User: The target is a bacterial thioredoxin, and the binder is a 63-residue minibinder. Where do they meet?

Target sequence: MATQTLTQQNFKQTIEDHDIVLVDFWASWCGPCRSFAPTFESSSDKHTDVVHGKVDTEAEAELAAGAGIRSIPTIMAFREGVLVFNQAGALPPAALEDLIGQVRALDMDEVRKQIAQAPSGS

Starting binder sequence: DSYEFVMMRLRVAKSEEAAERVVAELRREFERRYGRDPRYVYEISVFRSGNLIFINLMVLRRQ

This is the structural model for those sequences.
């Protein structure tokens, strides 16, 4: 299986252990979630270096609540353990592809420099 | 109608004030590039991740 089930028990470790992790928060009663699932699965087959995790919000209510999930589907992306994308709603296939490209292209050294503002106002 | 994905832009800020400026910049960029054509719509999402604030502009076009 190309997608991975994420639970309260493995969520944090998965985020910490992999360079890029995408997360699809879903539930079986959610029509748009079911419609998005094939897009997410197809992406996981193309981008084998990107973890595609799925959180069943019915089974993992506490995990979903702790993540601030207010509607589903919600898509999150983590790069090097940092949450860098968090948006409610399914993504069209082209948007998911572009998201992955932008996450791969993030200059985490530059992001960290901007955060530190080391050269700000020198 | 259906929507076609046009582009997205992921930005980062270290303070609420900086994030507000980034959001304003993204709105102005949208208006400048697409504002004349009502088929284009956008959404800006903002969220905090640790000490950081991430901002995403997503632009779609009605078919």
């Amino acid at each position: 299986m190309a997608t991975q089930t994420l639970t309260q028990q493995n969520f944090k470790q998965t985020i910490e252990d992999h360079d890029i992790v995408l997360v699809d928060f879903w539930a079986s009663w959610c029509g748009p979630c079911r419609s998005f699932a094939p897009t997410f699965e197809s992406s996981s087959d193309k981008h084998t270096d990107v973890v595609h995790g799925k959180v069943d919000t019915e089974a993992e209510a506490e995990l979903a609540a702790g993540a601030g999930i207010r509607s589903i589907p919600t898509i999150m992306a983590f790069r090097e353990g940092v949450l860098v994308f968090n948006q409610a709603g399914a993504l069209p296939p082209a948007a998911l592809e572009d998201l992955i490209g932008q996450v791969r292209a993030l200059d985490m050294d530059e992001v960290r420099k901007q955060i530190a503002q080391a050269p700000s106002g020198s | 109608d259906s929507y076609e994905f046009v582009m997205m832009r992921l930005r980062v800020a270290k303070s609420e004030e900086a994030a507000e400026r980034v959001v304003a910049e993204l709105r102005r960029e949208f208006e400048r590039r697409y504002g004349r054509d009502p088929r284009y719509v956008y959404e800006i999402s903002v969220f905090r991740s640790g000490n950081l604030i991430f901002i995403n502009l997503m632009v779609l076009r009605r078919q």

Reply: The site spans a target strand from Val82 to Gln87, a helix bearing Ala94, Ala95, Asp98, Leu99 and Gln102, and a later helix bearing Val111, Gln114 and Ile115, plus nearby loops. The binder's first strand sets Phe5, Met8 and Leu10 along the earlier helix. Its second and third strands place Phe47, Ser49, Phe54 and Asn56 against the target strand, while Leu52 reaches the later helix.

Structures and binding changes alike are computed here, not measured in the lab.

User: What does S45N do to the starting design?

Reply: S45N is predicted to strengthen binding. On the binder's second strand, Ser45 only grazes the target's Asn86 and Gln87, whereas Asn45 hydrogen-bonds to the backbone of Asn86. The longer amide side chain probably spans a gap that serine cannot. This design becomes the running best.

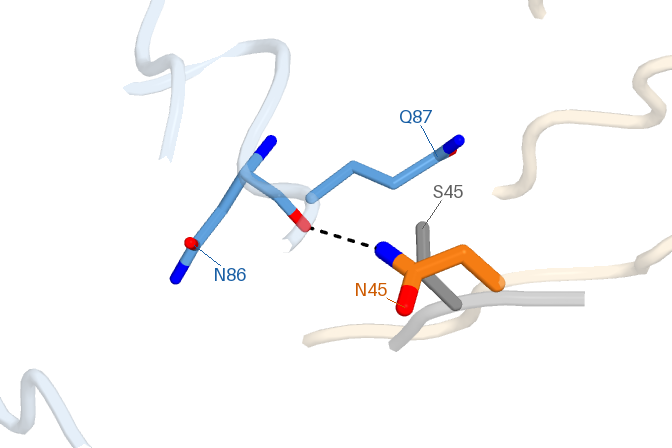
S45N beside target Asn86 and Gln87, with the old side chain in gray, the new one in orange and target residues in blue. These views use one predicted model apiece and draw its polar contacts as dashes; the text goes by what most predictions agree on, which may be fewer bonds.

User: What happens when N51K is added?

Reply: Predicted binding is essentially unchanged. Asparagine and lysine in this binder loop both rest against the target's Ala118, and binder Leu52 loses its contact with target Val111. Lysine finds no new partner, and the running best stays as it is.

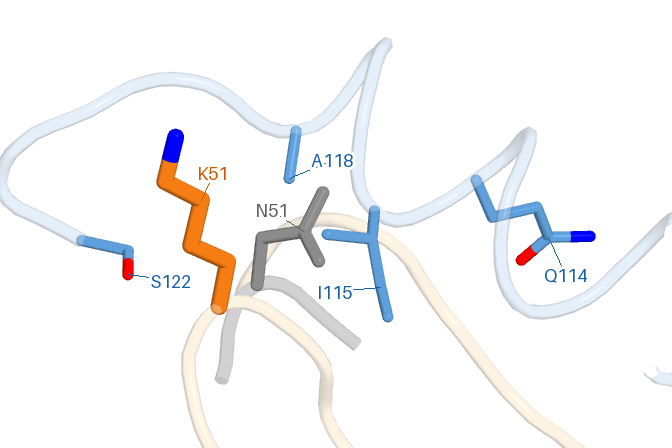
N51K with target Gln114, Ile115, Ala118 and Ser122.

User: How does S49V fare?

Reply: It is predicted to weaken binding greatly. Ser49, on the binder's second strand, lies against the target's Leu83 and hydrogen-bonds to its backbone. Valine keeps the packing but has no hydroxyl to make the bond, which likely accounts for the loss. Ser49 stays.

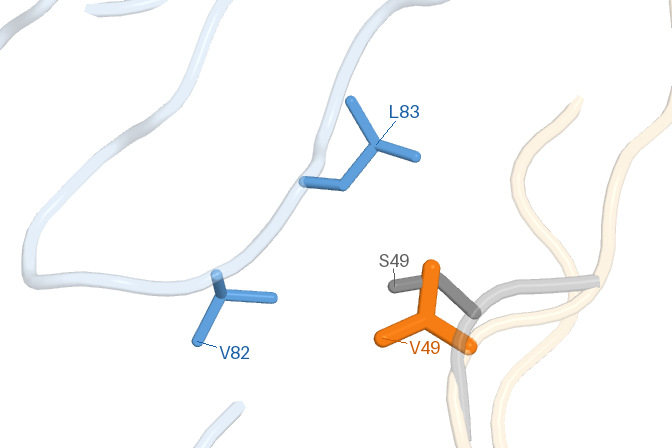
S49V beside target Val82 and Leu83.

User: What about V12P, on the first strand?

Reply: The variant is predicted to bind more tightly. Val12 has no consistent contact with the target, while Pro12 brushes the target's Val111 and Gln114. Binder Met8 gains a backbone hydrogen bond to target Asp98, although binder Leu10 and Leu52 lose contact with target Leu106 and Val111, respectively. Proline restricts the backbone, so it may help by settling the strand's position. V12P joins S45N in the running best.

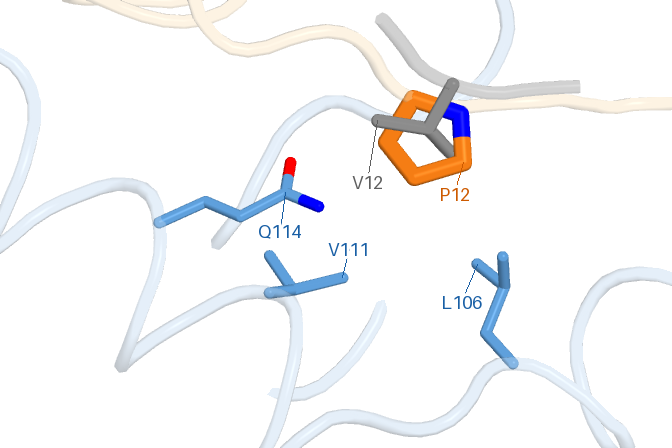
V12P with target Leu106, Val111 and Gln114.

User: What does F54Y do?

Reply: F54Y is predicted to destabilize the complex severely. Phe54, on the binder's third strand, covers the target's Val82 and Val84, but tyrosine retains only Val84. Its added hydroxyl may be hard to accommodate on this nonpolar patch, since burying a polar group without a partner is costly. Phe54 is kept.

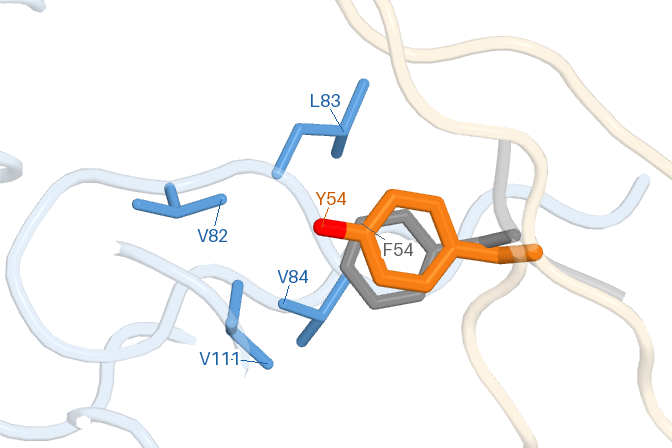
F54Y with target Val82, Leu83, Val84 and Val111.

User: And M8H?

Reply: Predicted binding is much weaker. The binder's Met8 lies against target Ala95, Leu99 and Gln102, with backbone hydrogen bonds to Asp98 and Gln102. Histidine gives up Ala95, Leu99 and the Asp98 bond, while touching target Phe85 and adding a hydrogen bond to Gln102. New contacts elsewhere, including binder Leu10 with target Leu106, do not compensate. A rigid, polar ring probably fits this helix less well than flexible methionine, so Met8 remains.

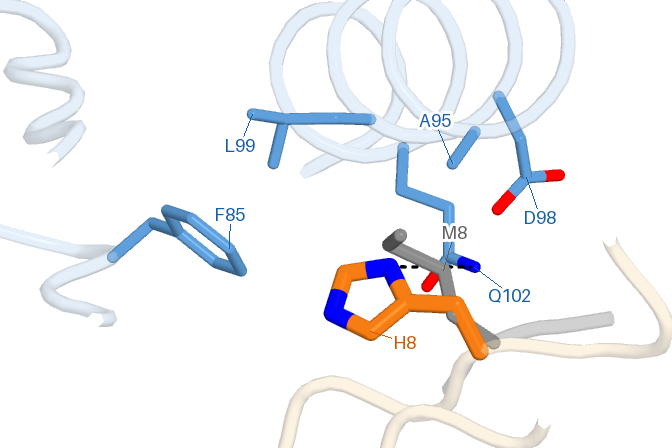
M8H among target Phe85, Ala95, Asp98, Leu99 and Gln102.

User: How does L10T, on the same strand, turn out?

Reply: It sharply reduces predicted binding. The binder's Leu10 contacts target Val84 and Gln102 and makes a backbone hydrogen bond to the latter. The threonine variant cannot be placed reliably on the target, so its contacts are unknown. A shorter, more polar side chain may leave leucine's space unfilled. The mutation is dropped.

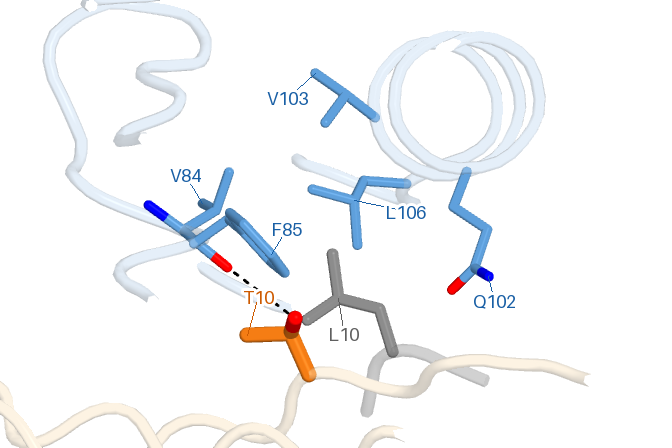
L10T with target Val84, Phe85, Gln102, Val103 and Leu106.

User: What comes of L52W?

Reply: This variant is predicted to bind more weakly. Leu52, on the binder's third strand, sits against target Gln114 and Ile115. Tryptophan meets Val111 instead, and neighboring binder Asn51 loses target Ala118. The bulky ring seems to disturb the fit along the later helix, and Leu52 stays.

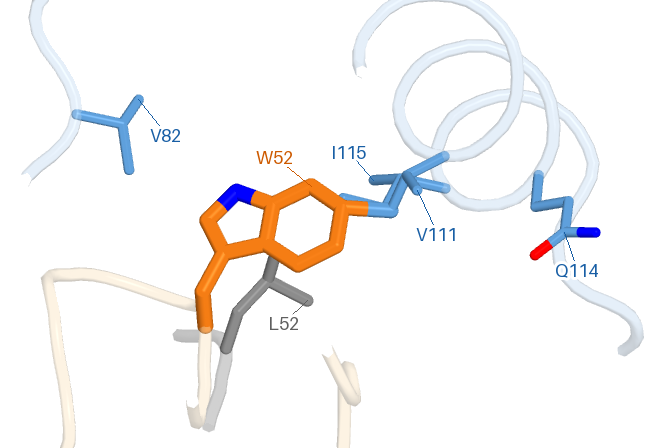
L52W with target Val82, Val111, Gln114 and Ile115.

User: What does S49V do now that Pro12 is present?

Reply: Again, predicted binding is greatly reduced. Valine still touches target Leu83 without serine's hydrogen bond to its backbone, and this time binder Phe54 also loses target Val82. The same result in both backgrounds supports the inference that the hydroxyl matters. Ser49 is retained.

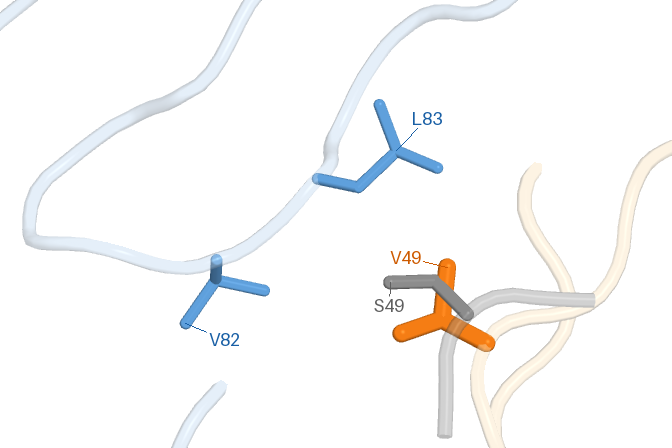
S49V next to target Val82 and Leu83.

User: How does M8Q compare with the running best?

Reply: It leaves predicted binding about the same. Glutamine loses methionine's packing on the target helix and the backbone bond to Asp98, but keeps the one to Gln102. It also forms hydrogen bonds to target Asp98 and the backbone of Ala95. These polar contacts plausibly offset the lost packing. The running best keeps Met8.

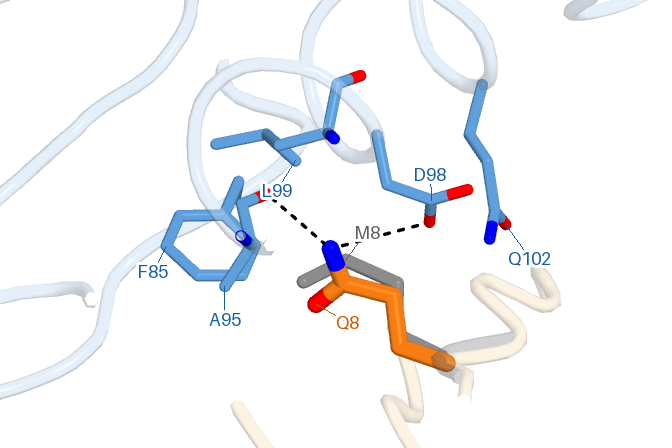
M8Q among target Phe85, Ala95, Asp98, Leu99 and Gln102.

User: And N51K, with Pro12 in place?

Reply: In this trial, N51K is predicted to stabilize the complex. Both residues lie against target Ala118, so the contacts do not explain the gain. The mutation made no clear difference before V12P, which suggests that its effect depends on the surrounding design. Lys51 is carried forward.

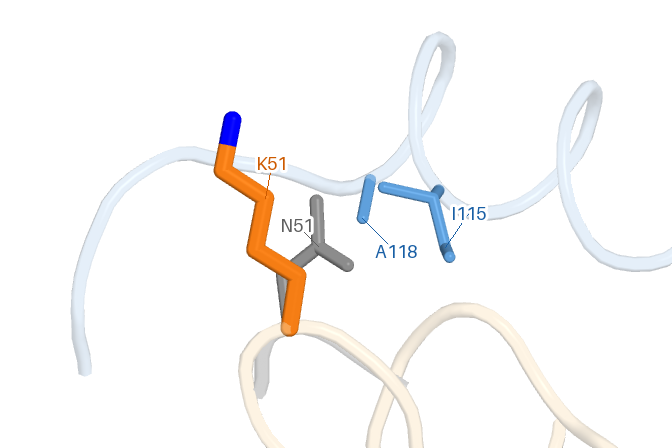
N51K beside target Ile115 and Ala118.

User: What is the effect of S15D?

Reply: Predicted binding is effectively unchanged. Ser15, in a binder loop, skims the target's Pro119, and aspartate settles against it more fully. Binder Pro12 gains packing with target Val111, and binder Lys14 trades a hydrogen bond to target Gln117 for a backbone one to Gln114. Binder Asn45 loses its packing with target Gln87. Gains and losses appear to cancel, and Ser15 stays.

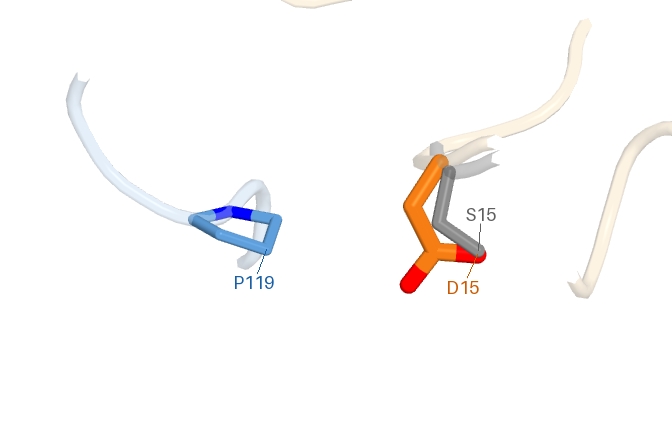
S15D beside target Pro119.

User: What about M58S?

Reply: Predicted binding is improved. Met58, on the binder's third strand, makes only glancing contact with target Gln87 and Leu91, and serine has no lasting contact at all. Elsewhere, binder Pro12 settles onto target Val111 and binder Lys14 gains a backbone hydrogen bond to target Gln114, while binder Leu10 stops packing against target Gln102. Removing a long, little-used side chain may let the binder seat better, though S15D produces similar new contacts without a gain. M58S enters the running best.

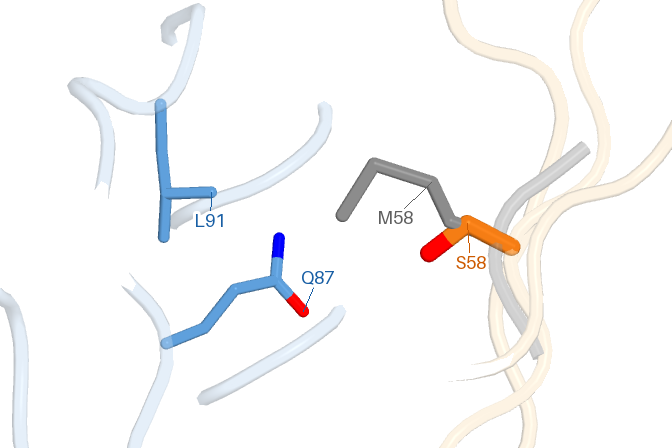
M58S with target Gln87 and Leu91.

User: How does F5N fare?

Reply: F5N is predicted to weaken binding substantially. Phe5, on the binder's first strand, spreads over target Ala94, Ala95 and Asp98, whereas asparagine touches Pro92 and Ala95. Binder Met8 loses its packing with Asp98, and the newly gained Pro12 and Lys14 contacts disappear. The small alanines probably offer a flat surface for a broad ring, which may anchor the whole strand. Phe5 is kept.

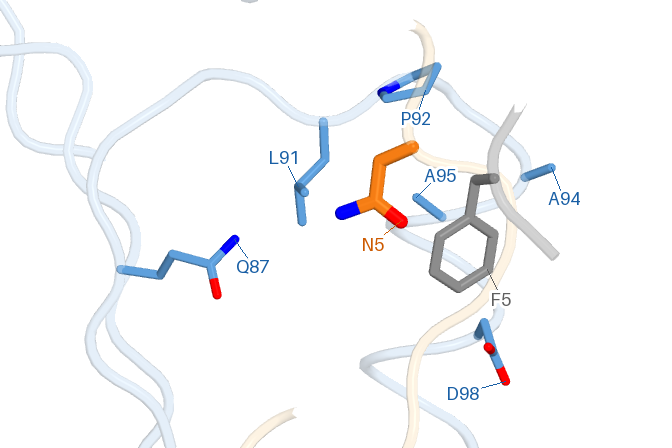
F5N with target Gln87, Leu91, Pro92, Ala94, Ala95 and Asp98.

User: What does M8N do?

Reply: Predicted binding is weaker. Asparagine keeps the backbone bond to target Asp98 and adds hydrogen bonds to Asp98 and Gln102, but loses methionine's packing with Ala95, Asp98 and Leu99. Extra contacts from binder Leu10 and Ser15 do not make up the difference. Since glutamine is tolerated in an earlier background, the trouble may be polarity combined with short reach. Met8 stays.

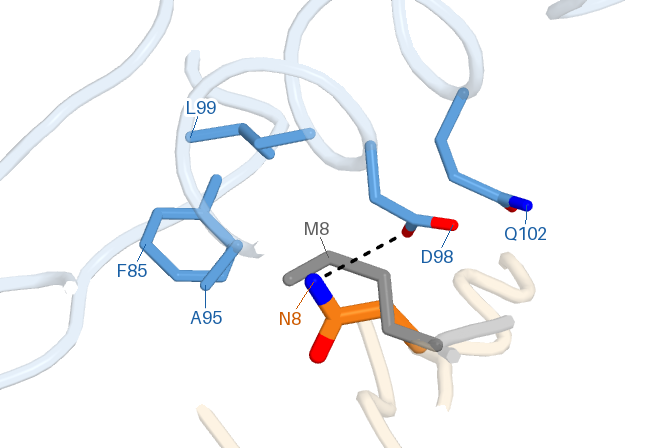
M8N among target Phe85, Ala95, Asp98, Leu99 and Gln102.

User: And M8I?

Reply: There is little change in predicted binding. Isoleucine keeps target Leu99 and the backbone bond to Asp98, and packs against Phe85 in place of Ala95 and Asp98. Binder Leu10 shifts from target Val84 to Phe85, Leu99 and Gln102, losing its backbone bond to Gln102. This looks like a different but comparable nonpolar fit, and the running best is unchanged.

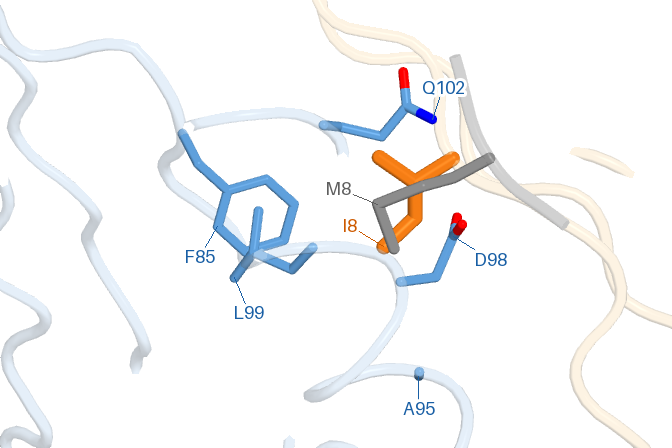
M8I among target Phe85, Ala95, Asp98, Leu99 and Gln102.

User: What happens with F5L?

Reply: The variant is predicted to bind far more weakly. Like asparagine, leucine touches target Pro92 and Ala95 but leaves Ala94 and Asp98, and the same Pro12 and Lys14 contacts are lost. Gains elsewhere, including a hydrogen bond from binder Asn56 to target Gln87, do not compensate. Being nonpolar is apparently not enough here, which points to the size and shape of the ring. Phe5 remains.

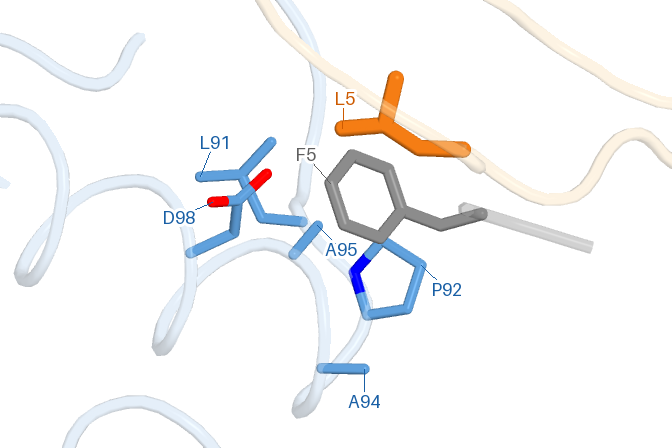
F5L with target Leu91, Pro92, Ala94, Ala95 and Asp98.

User: Which design is best overall?

Reply: It is S45N+V12P+N51K+M58S, which is predicted to bind much more tightly than the start and has a confidently modelled interface.

Its sequence is: DSYEFVMMRLRPAKSEEAAERVVAELRREFERRYGRDPRYVYEINVFRSGKLIFINLSVLRRQ

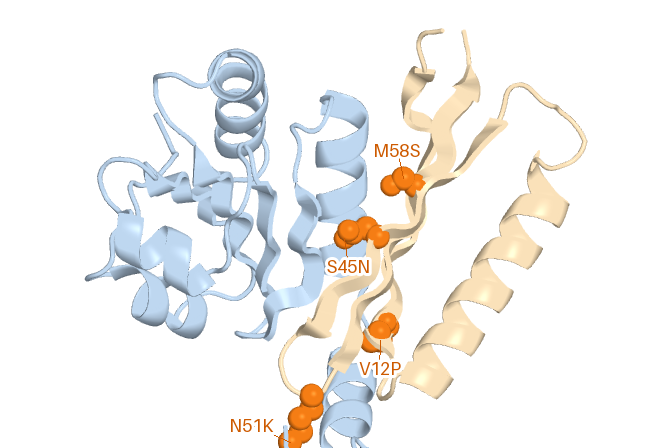
The whole final complex, with the target in pale blue, the binder in pale orange and the side chains that differ from the start as orange spheres.

User: What does this target want from a binder?

Reply: Along the target's earlier helix, the predictions favor the binder's aromatic Phe5 and nonpolar Leu10. Binder position 8 is more flexible, with glutamine or isoleucine doing about as well as methionine.

At the target strand, they favor the binder's Ser49, whose hydroxyl reaches the backbone of Leu83, and Phe54, whose ring covers Val82 and Val84. Asparagine is preferred to serine at binder position 45, although in the final design it rests against target Gln87 without its earlier hydrogen bond. Binder Phe47 and Asn56 also contact this strand, but no trial varies them.

Around the later helix, the favored binder residues are Pro12, Leu52 and, once Pro12 is present, Lys51, with the untested Lys14 adding hydrogen bonds. At binder position 58, on the edge of the site, a small serine is preferred to methionine.

The predictions argue against smaller side chains at binder position 5, histidine or asparagine at 8, threonine at 10, valine at 49, bulky tryptophan at 52 and an added hydroxyl at 54.